Engineer: The target is a Letm1 RBD domain-containing protein from Hypocreomycetidae, possibly a single domain of it.

Target sequence: MVGAHVKGNLRMVFLDGDDRLLRRDGGLAALEPEEVRIACAERGVDVLGKGDGELRQRLGDWLRLTADEDPADRRRRMTVLLTTRVDNWPTTSNFALPEWHL

Starting nanobody, numbered sequentially along the chain: QVQLQESGGGLEQAGDSLRLSCAASGLTVSTYTMGWFRQAPGKEREFVAYIRWEIDTTYYTNSVKGRFTISRDNAKNTVYLQMNSLKPEDTAVYYCARNRPDYPAYRLRGYDYWGQGTQVTVSS

Modelled complex:
Amino acid sequence: MVGAHVKGNLRMVFLDGDDRLLRRDGGLAALEPEEVRIACAERGVDVLGKGDGELRQRLGDWLRLTADEDPADRRRRMTVLLTTRVDNWPTTSNFALPEWHL
Amino acid sequence: QVQLQESGGGLEQAGDSLRLSCAASGLTVSTYTMGWFRQAPGKEREFVAYIRWEIDTTYYTNSVKGRFTISRDNAKNTVYLQMNSLKPEDTAVYYCARNRPDYPAYRLRGYDYWGQGTQVTVSS
Repeated sequence: MVGAHVKGNLRMVFLDGDDRLLRRDGGLAALEPEEVRIACAERGVDVLGKGDGELRQRLGDWLRLTADEDPADRRRRMTVLLTTRVDNWPTTSNFALPEWHL
Repeated sequence: QVQLQESGGGLEQAGDSLRLSCAASGLTVSTYTMGWFRQAPGKEREFVAYIRWEIDTTYYTNSVKGRFTISRDNAKNTVYLQMNSLKPEDTAVYYCARNRPDYPAYRLRGYDYWGQGTQVTVSS
């Protein structure tokens, strides 16, 4: 579970900023395997024992599912993913969003 | 002039603990993501840990997770690496570095200022 404190919300703002830079700079293809592993771990993906291909898929899913032009909506999407087990992440981007975000 | 100065390295036995320090001048450690790296003889430099600016979120490479703790003392403008349960494979020169503010924290190519390094040697 996300901690639900102000620091948890600030982490989502940080992740959003990093993701925007990644999208600007060429996306997943620009990252080395260790960078993908770090990015996945920061986003709540269990990386232990996982191969680069699987981790790239998960990071790609994160980037696709959290994409939105509105920063508030990106954070709402991140809230859903951070509070959902990776195996249960939505398959498409039109999943239900919480009414509140921080 | 930016300067990062590592200290605290030494010779330890497996299972021992050691605390490294990285004193900064010319930059304020609380405004940057700061990282620790290490390089064993004949190997490429590898990432160990970072601490993010703003909220002090941390990340550790798998081989040190649970054993090492990165922290920051903003009043002393210093970053630390507490290394517990040392293993011979931790033997390396340890470097402190600053990540560029316009790079994501996970972007390892973003570290642009480096200390001179401090040697840690762990015997079995």

Analyst: All structures and binding effects here are computed, not measured.

Engineer: Is binding lower or higher after changing the binder's arginine 52 to leucine, in CDR2?

Analyst: Lower, in the prediction. Arg52 lies against the target's Phe14 and forms salt bridges with its Asp18 and Glu42. Leucine, shorter and uncharged, keeps no stable contact, which suggests this acidic patch needs a long, positive side chain. The starting design remains the parent sequence.

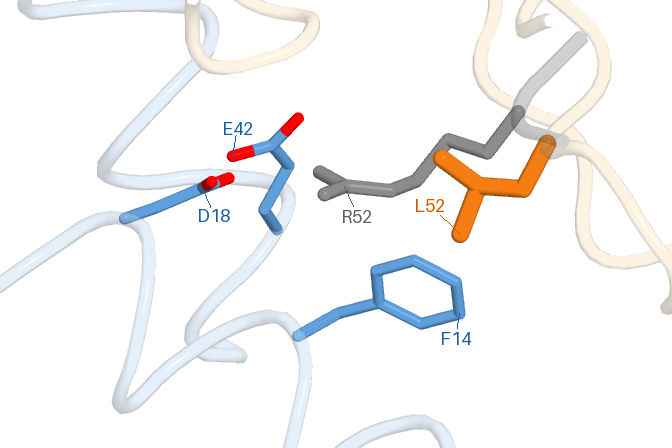
Arginine 52 to leucine near target Phe14, Asp18 and Glu42, with the old side chain gray, the new one orange and target residues blue. Only one of the repeated predictions is pictured each time, with dashes for its possible hydrogen bonds; a bond that most other predictions lack is treated as absent in the text.

Engineer: How would isoleucine 55 to glutamine in CDR2, with leucine 108 to alanine in CDR3, change engagement?

Analyst: Predicted engagement weakens sharply. In the parent sequence, Ile55 covers target Leu10 and Phe14, while Leu108 rests against target Glu34, Glu35 and Ile38. The variant cannot be placed reliably, so its contacts are unknown. Losing two hydrophobic supports may explain this, but their shares are inseparable.

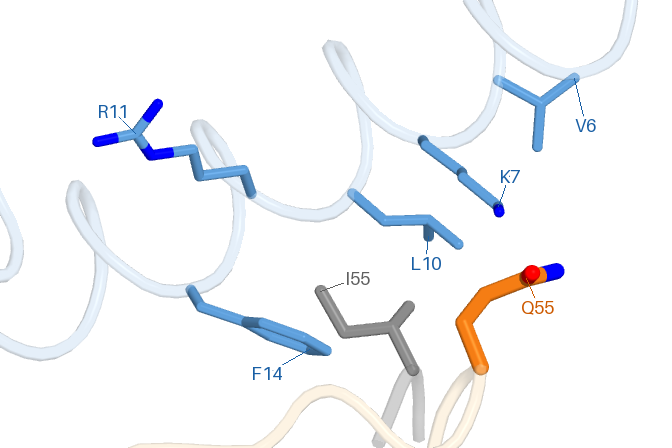
Isoleucine 55 to glutamine near target Lys7, Leu10 and Phe14.

Engineer: True or false: valine 29 to isoleucine, in CDR1, changes binding very little.

Analyst: True, as modelled. Neither residue touches the target consistently, so the extra carbon has no evident partner there. Val29 stays.

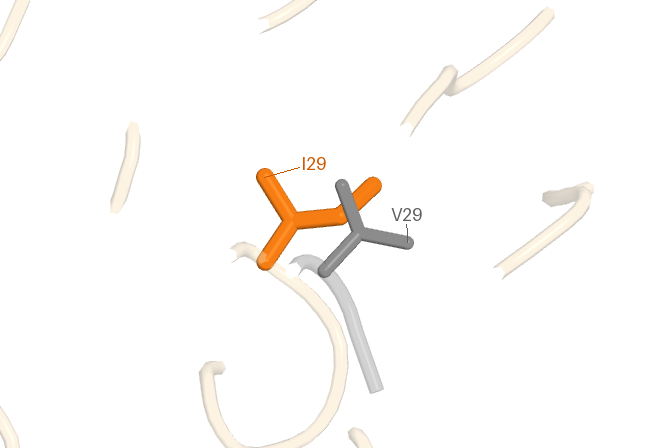
Valine 29 to isoleucine, with no target residue close enough to draw.

Engineer: Is threonine 57 to serine, in CDR2, predicted to strengthen or weaken binding?

Analyst: Neither; predicted binding stays about the same. Serine keeps the hydroxyl and drops a methyl at a position that holds no lasting target contact either way. The parent sequence is unchanged.

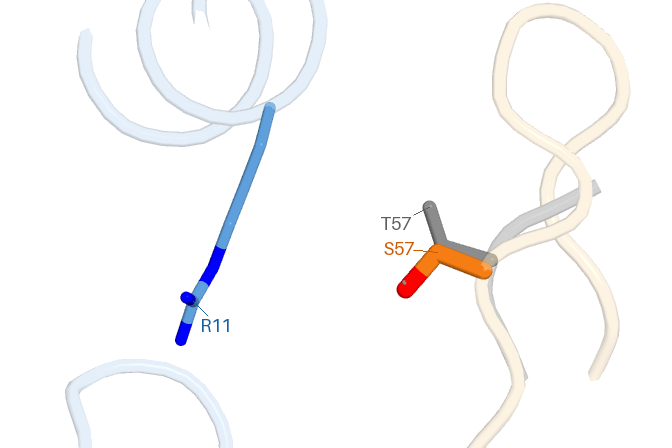
Threonine 57 to serine near target Arg11.

Engineer: Is the interaction likely to be reinforced by tyrosine 106 to phenylalanine, in CDR3?

Analyst: Yes, likely reinforced, and greatly. Tyr106 hydrogen-bonds to the backbone of target Asp18 and sits against that residue, Leu31, Ile38 and Ala39. Phenylalanine gives up Asp18, keeps the others and adds target Leu22 and Glu42. This largely hydrophobic pocket seems to prefer a bare ring, perhaps because burying a hydroxyl costs more than its hydrogen bond repays.

The gain comes even though binder Arg52 loses its bridge to target Glu42 and binder Trp53 leaves target Phe14. This variant becomes the parent sequence.

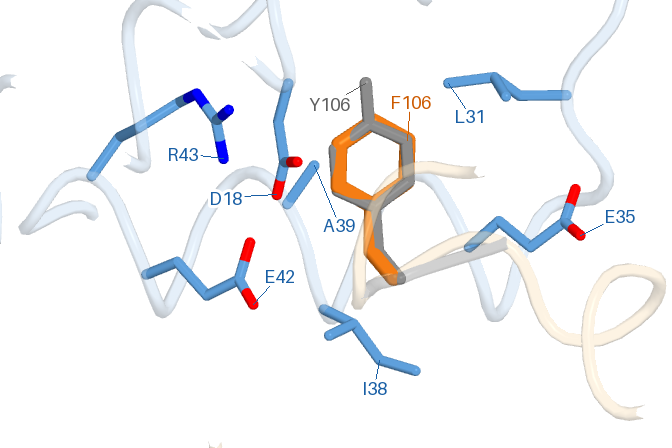
Tyrosine 106 to phenylalanine among target Asp18, Leu31, Ile38, Ala39 and Glu42.

Engineer: Would you classify alanine 105 to serine, in CDR3, as affinity-enhancing, affinity-reducing or neutral?

Analyst: Neutral, by prediction. Both residues hydrogen-bond to target Asp18 through their backbone, and the new hydroxyl finds no partner in this model. Binder Arg109 gains a salt bridge to target Glu32 without evident benefit. The substitution is not kept.

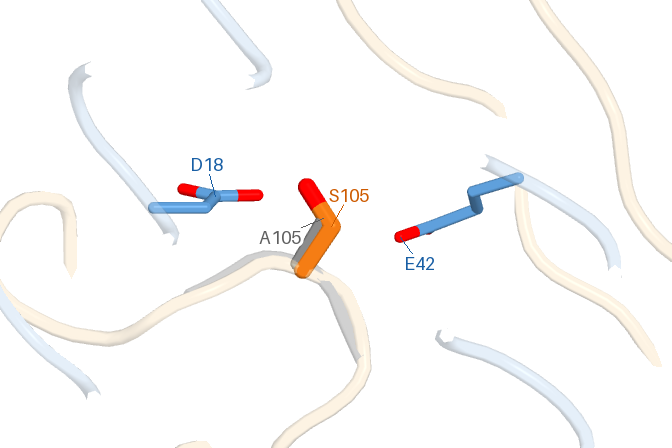
Alanine 105 to serine near target Asp18 and Glu42.

Engineer: Is binding lower or higher after threonine 33 to isoleucine in CDR1, with phenylalanine 106 to tyrosine?

Analyst: Predicted binding is much lower. Position 33 has no persistent target contact before or after. Tyr106 regains the hydrogen bond to target Asp18's backbone and loses contact with Glu42. The drop fits a pocket that disfavors the hydroxyl, although Ile33 could contribute indirectly.

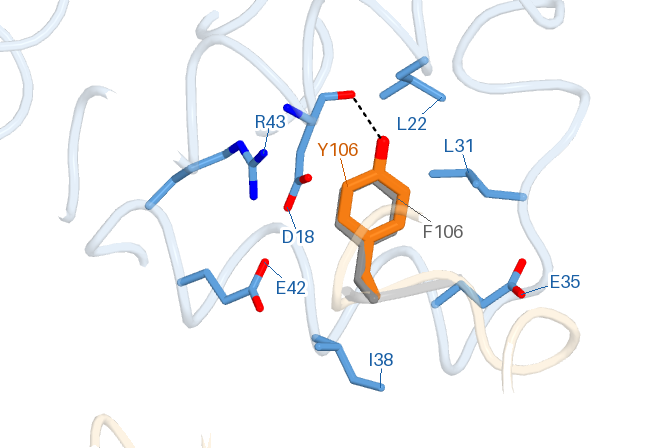
Phenylalanine 106 to tyrosine among target Asp18, Leu22, Leu31, Ile38 and Glu42.

Engineer: How would tyrosine 103 to arginine, with phenylalanine 106 to valine, both in CDR3, change engagement?

Analyst: It weakens the modelled engagement. Tyr103 only grazes target Asp18 and Leu21; arginine does likewise and also brushes Asp25. Val106 retains target Ile38 and Ala39 but no longer reaches Leu22, Leu31 or Glu42. An underfilled pocket is a plausible cause, though neither substitution is isolated and neighboring contacts also shift.

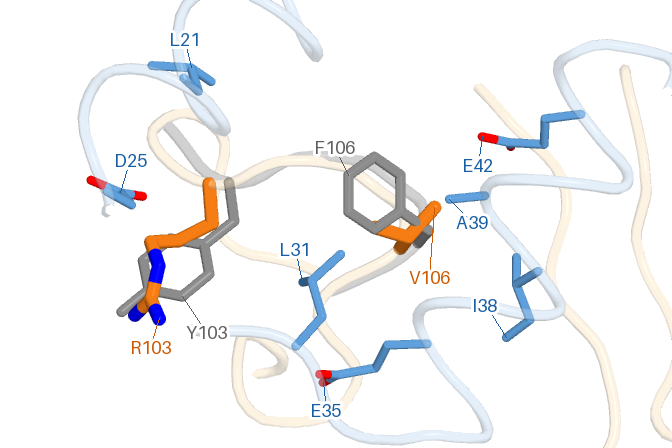
Phenylalanine 106 to valine and tyrosine 103 to arginine near target Leu21, Asp25, Leu31, Ile38 and Ala39.

Engineer: True or false: phenylalanine 106 to glutamate changes binding very little.

Analyst: False; predicted binding deteriorates. Glu106 forms a salt bridge with target Arg43, but loses target Leu22 and Leu31 and brings negative charge close to Asp18. Binder Ala105 also loses its backbone hydrogen bond to that aspartate. The new bridge apparently cannot offset repulsion and lost hydrophobic contact, so Phe106 stays.

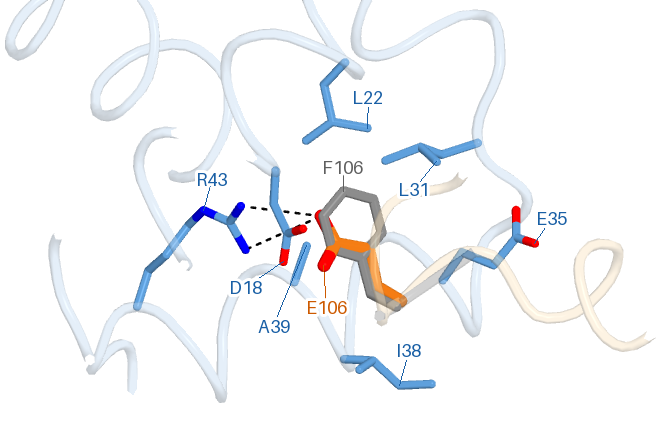
Phenylalanine 106 to glutamate among target Asp18, Leu22, Leu31, Ile38 and Arg43.

Engineer: Take valine 29 to leucine, glutamate 54 to isoleucine in CDR2, and aspartate 102 to glycine in CDR3. Do they strengthen or weaken binding?

Analyst: Neither; predicted binding is about level. Position 29 still has no target partner, and Ile54 leans on target Phe14 as glutamate does. Gly102 loses the backbone hydrogen bond that Asp102 makes with target Arg24, while binder Arg52 recovers its bridge to target Glu42. Effects may be small or may cancel. None is carried forward.

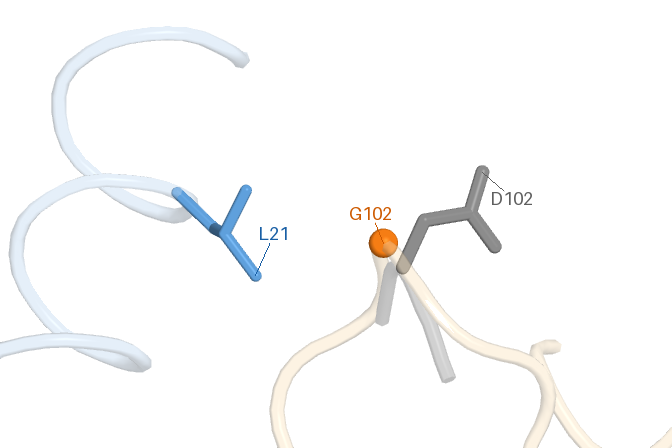
Aspartate 102 to glycine near target Leu21.

Engineer: Is the interaction likely to be reinforced by glutamate 54 to glutamine, isoleucine 55 to threonine and alanine 105 to aspartate?

Analyst: No, likely undermined, and severely. Gln54 comes away from target Phe14. Ile55 spans target Lys7, Leu10 and Phe14, whereas the smaller, polar threonine retains only Leu10. Asp105 replaces a backbone hydrogen bond to target Asp18 with a close approach of like charges. Any of these could hurt, and the variant does not separate them.

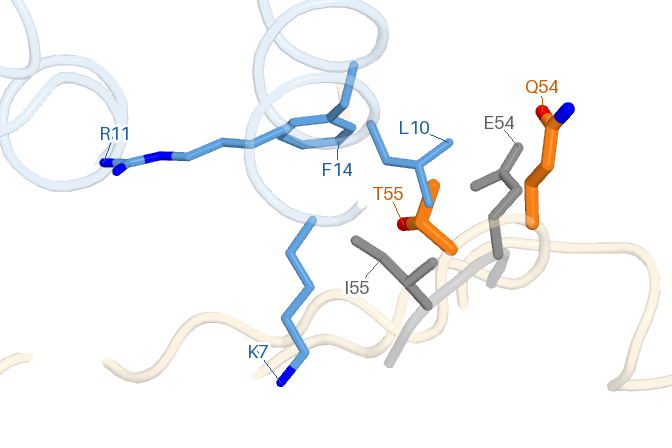
Isoleucine 55 to threonine and glutamate 54 to glutamine near target Lys7, Leu10 and Phe14.

Engineer: How would you classify tyrosine 50 to aspartate, isoleucine 55 to glutamate and tyrosine 59 to leucine, all in CDR2?

Analyst: Strongly affinity-reducing, in the prediction. In the parent sequence, Tyr50 hydrogen-bonds to target Glu42, Tyr59 covers target Ile38 and Ala41, and Ile55 meets the hydrophobic patch around target Phe14. No trustworthy arrangement emerges for the variant. I can only infer trouble from removing two rings and adding acids beside an acidic site.

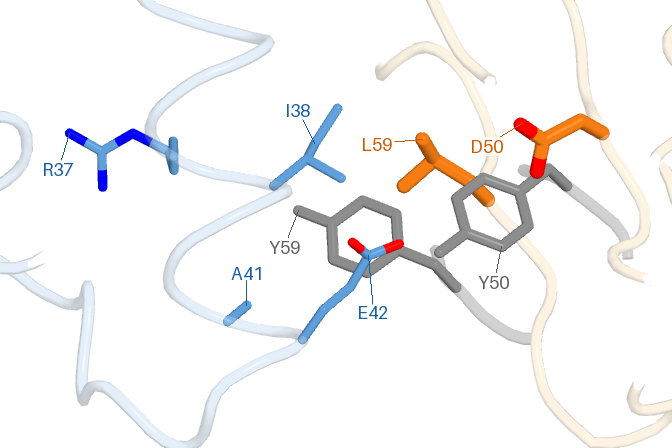
Tyrosine 59 to leucine and tyrosine 50 to aspartate near target Ile38, Ala41 and Glu42.

Engineer: Is binding lower or higher after asparagine 99 to leucine, proline 101 to glutamate and aspartate 112 to glutamate, all in CDR3?

Analyst: Higher, as computed. None of these positions contacts the target consistently, before or after, and binder Phe106 actually loses its contact with target Glu42. The contacts do not explain the gain; a change in loop shape is only a guess. All three enter the parent sequence.

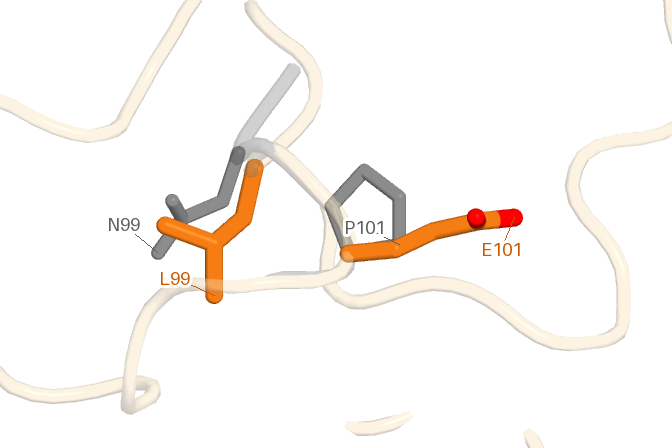
Asparagine 99 to leucine and proline 101 to glutamate, with no target residue close enough to draw.

Engineer: How would glutamate 54 to isoleucine, with alanine 105 to serine, change engagement now?

Analyst: It strengthens predicted engagement. Glu54 only skims target Phe14 in this parent sequence, while isoleucine settles against the ring. Ser105 keeps the backbone bond to target Asp18 and adds hydrogen bonds to Asp18 and Glu42, as suits a small donor between two acids. Binder Trp53 also regains target Phe14, and binder Ile55 regains target Lys7.

Each substitution appears in an earlier neutral variant, so the benefit may depend on their pairing or on the altered CDR3. Both are carried forward.

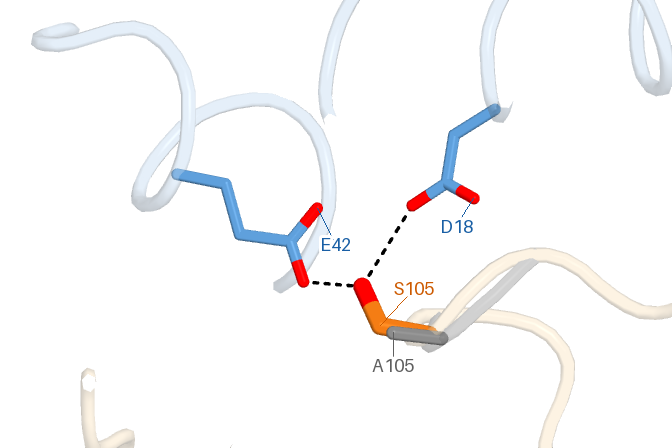
Alanine 105 to serine near target Asp18 and Glu42.

Engineer: True or false: arginine 52 to serine, serine 105 to glycine and arginine 107 to leucine together change binding very little.

Analyst: False; modelled binding deteriorates greatly. Ser52 still touches target Phe14 but has no salt bridge to Asp18. Gly105 loses the hydrogen bonds to target Asp18 and Glu42. In CDR3, Arg107 bridges to target Glu35, hydrogen-bonds to Ala30's backbone and lies along Leu31; leucine makes only glancing contact. Binder Arg109 picks up a bridge to target Glu35, apparently too little to cover the combined losses.

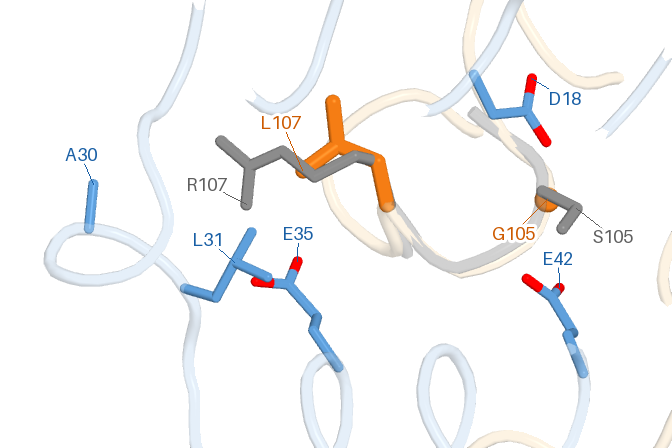
Arginine 107 to leucine and serine 105 to glycine near target Asp18, Ala30, Leu31, Glu35 and Glu42.

Engineer: Is tyrosine 59 to tryptophan predicted to strengthen or weaken binding?

Analyst: Predicted to weaken it. The larger ring keeps target Ile38 and Ala41 and also reaches Glu42. These contacts do not explain the decline, but they show that touching more of the target need not help. Tyr59 stays.

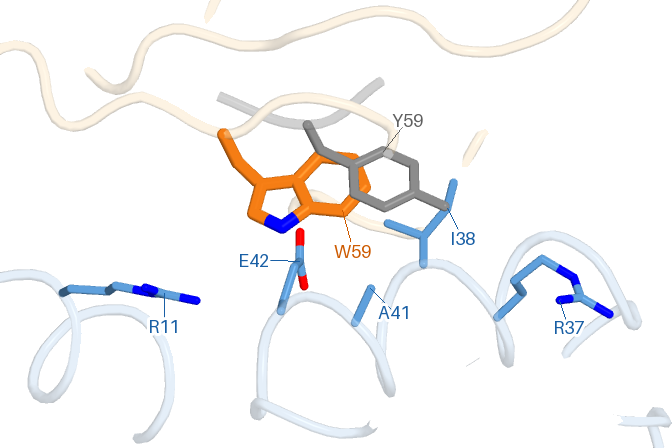
Tyrosine 59 to tryptophan near target Ile38, Ala41 and Glu42.

Engineer: Is the interaction likely to be reinforced by tyrosine 103 to leucine?

Analyst: No, likely undermined. Both residues brush target Asp18 and Leu21, and leucine also grazes Asp25. Elsewhere, binder Asp102 gains a backbone hydrogen bond to target Arg24, while binder Ile55 loses target Lys7. The contacts give no clear reason; the tyrosine, which stays, may support the loop's shape.

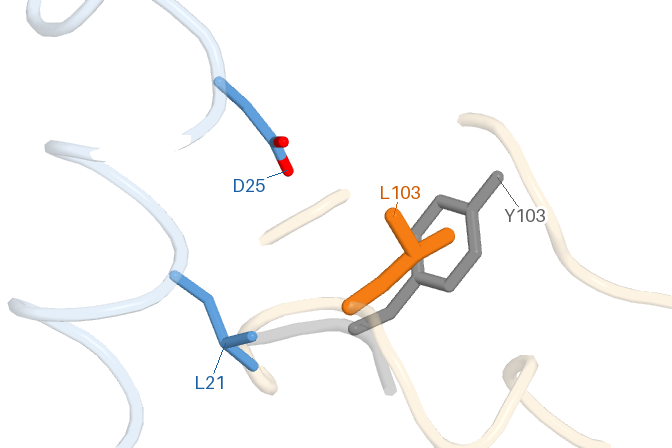
Tyrosine 103 to leucine near target Leu21 and Asp25.

Engineer: How would you classify phenylalanine 106 to tyrosine on its own?

Analyst: Affinity-reducing, by prediction. Tyrosine keeps target Leu22, Leu31, Ile38 and Ala39 and adds a hydrogen bond to Asp18's backbone, while binder Arg107 loses contact with target Leu31. The hydroxyl is the only chemical difference, which supports the inference that this pocket prefers a nonpolar ring. Phe106 stays.

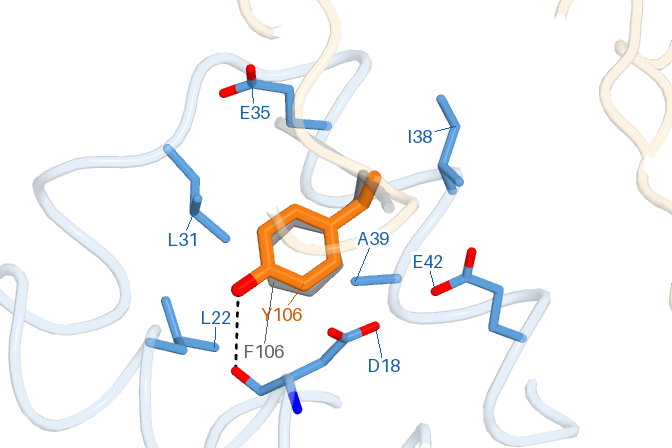
Phenylalanine 106 to tyrosine among target Asp18, Leu22, Leu31, Ile38 and Ala39.

Engineer: Which design is best overall?

Analyst: The current parent sequence, carrying Ile54, Leu99, Glu101, Ser105, Phe106 and Glu112. It is predicted to bind far better than the start, and its interface is modelled with confidence.

Its sequence: QVQLQESGGGLEQAGDSLRLSCAASGLTVSTYTMGWFRQAPGKEREFVAYIRWIIDTTYYTNSVKGRFTISRDNAKNTVYLQMNSLKPEDTAVYYCARLREDYPSFRLRGYEYWGQGTQVTVSS

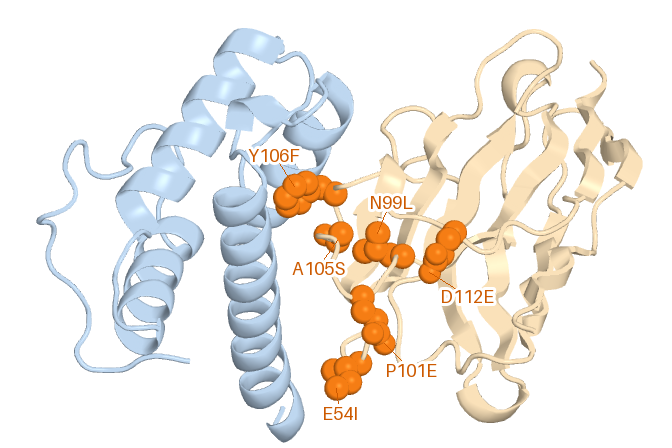
The whole final complex, with the target pale blue, the binder pale orange and side chains that differ from the start as orange spheres.

Engineer: What does this target want from a binder?

Analyst: The predictions favor hydrophobic contact with its helices, combined with positive charges and hydrogen-bond donors facing its acids. The clearest preference is binder Phe106 among target Leu22, Leu31, Ile38 and Ala39. In the favored design, binder Trp53, Ile54 and Ile55 gather around target Phe14, and binder Tyr59, Leu108 and framework Phe47 cover target Ile38.

For the acids, the predictions favor binder Arg52 at target Asp18. Binder Arg107 at target Glu35, Tyr50 at target Glu42 and Ser105 between target Asp18 and Glu42 complete the network, though their support comes from combined substitutions.

They disfavor a hydroxyl or acid on the residue at binder position 106, leucine at 52 or 103, and tryptophan at 59. With less certainty, they also argue against valine at 106, polar residues at 55, and new negative charge beside target Asp18 or Glu42.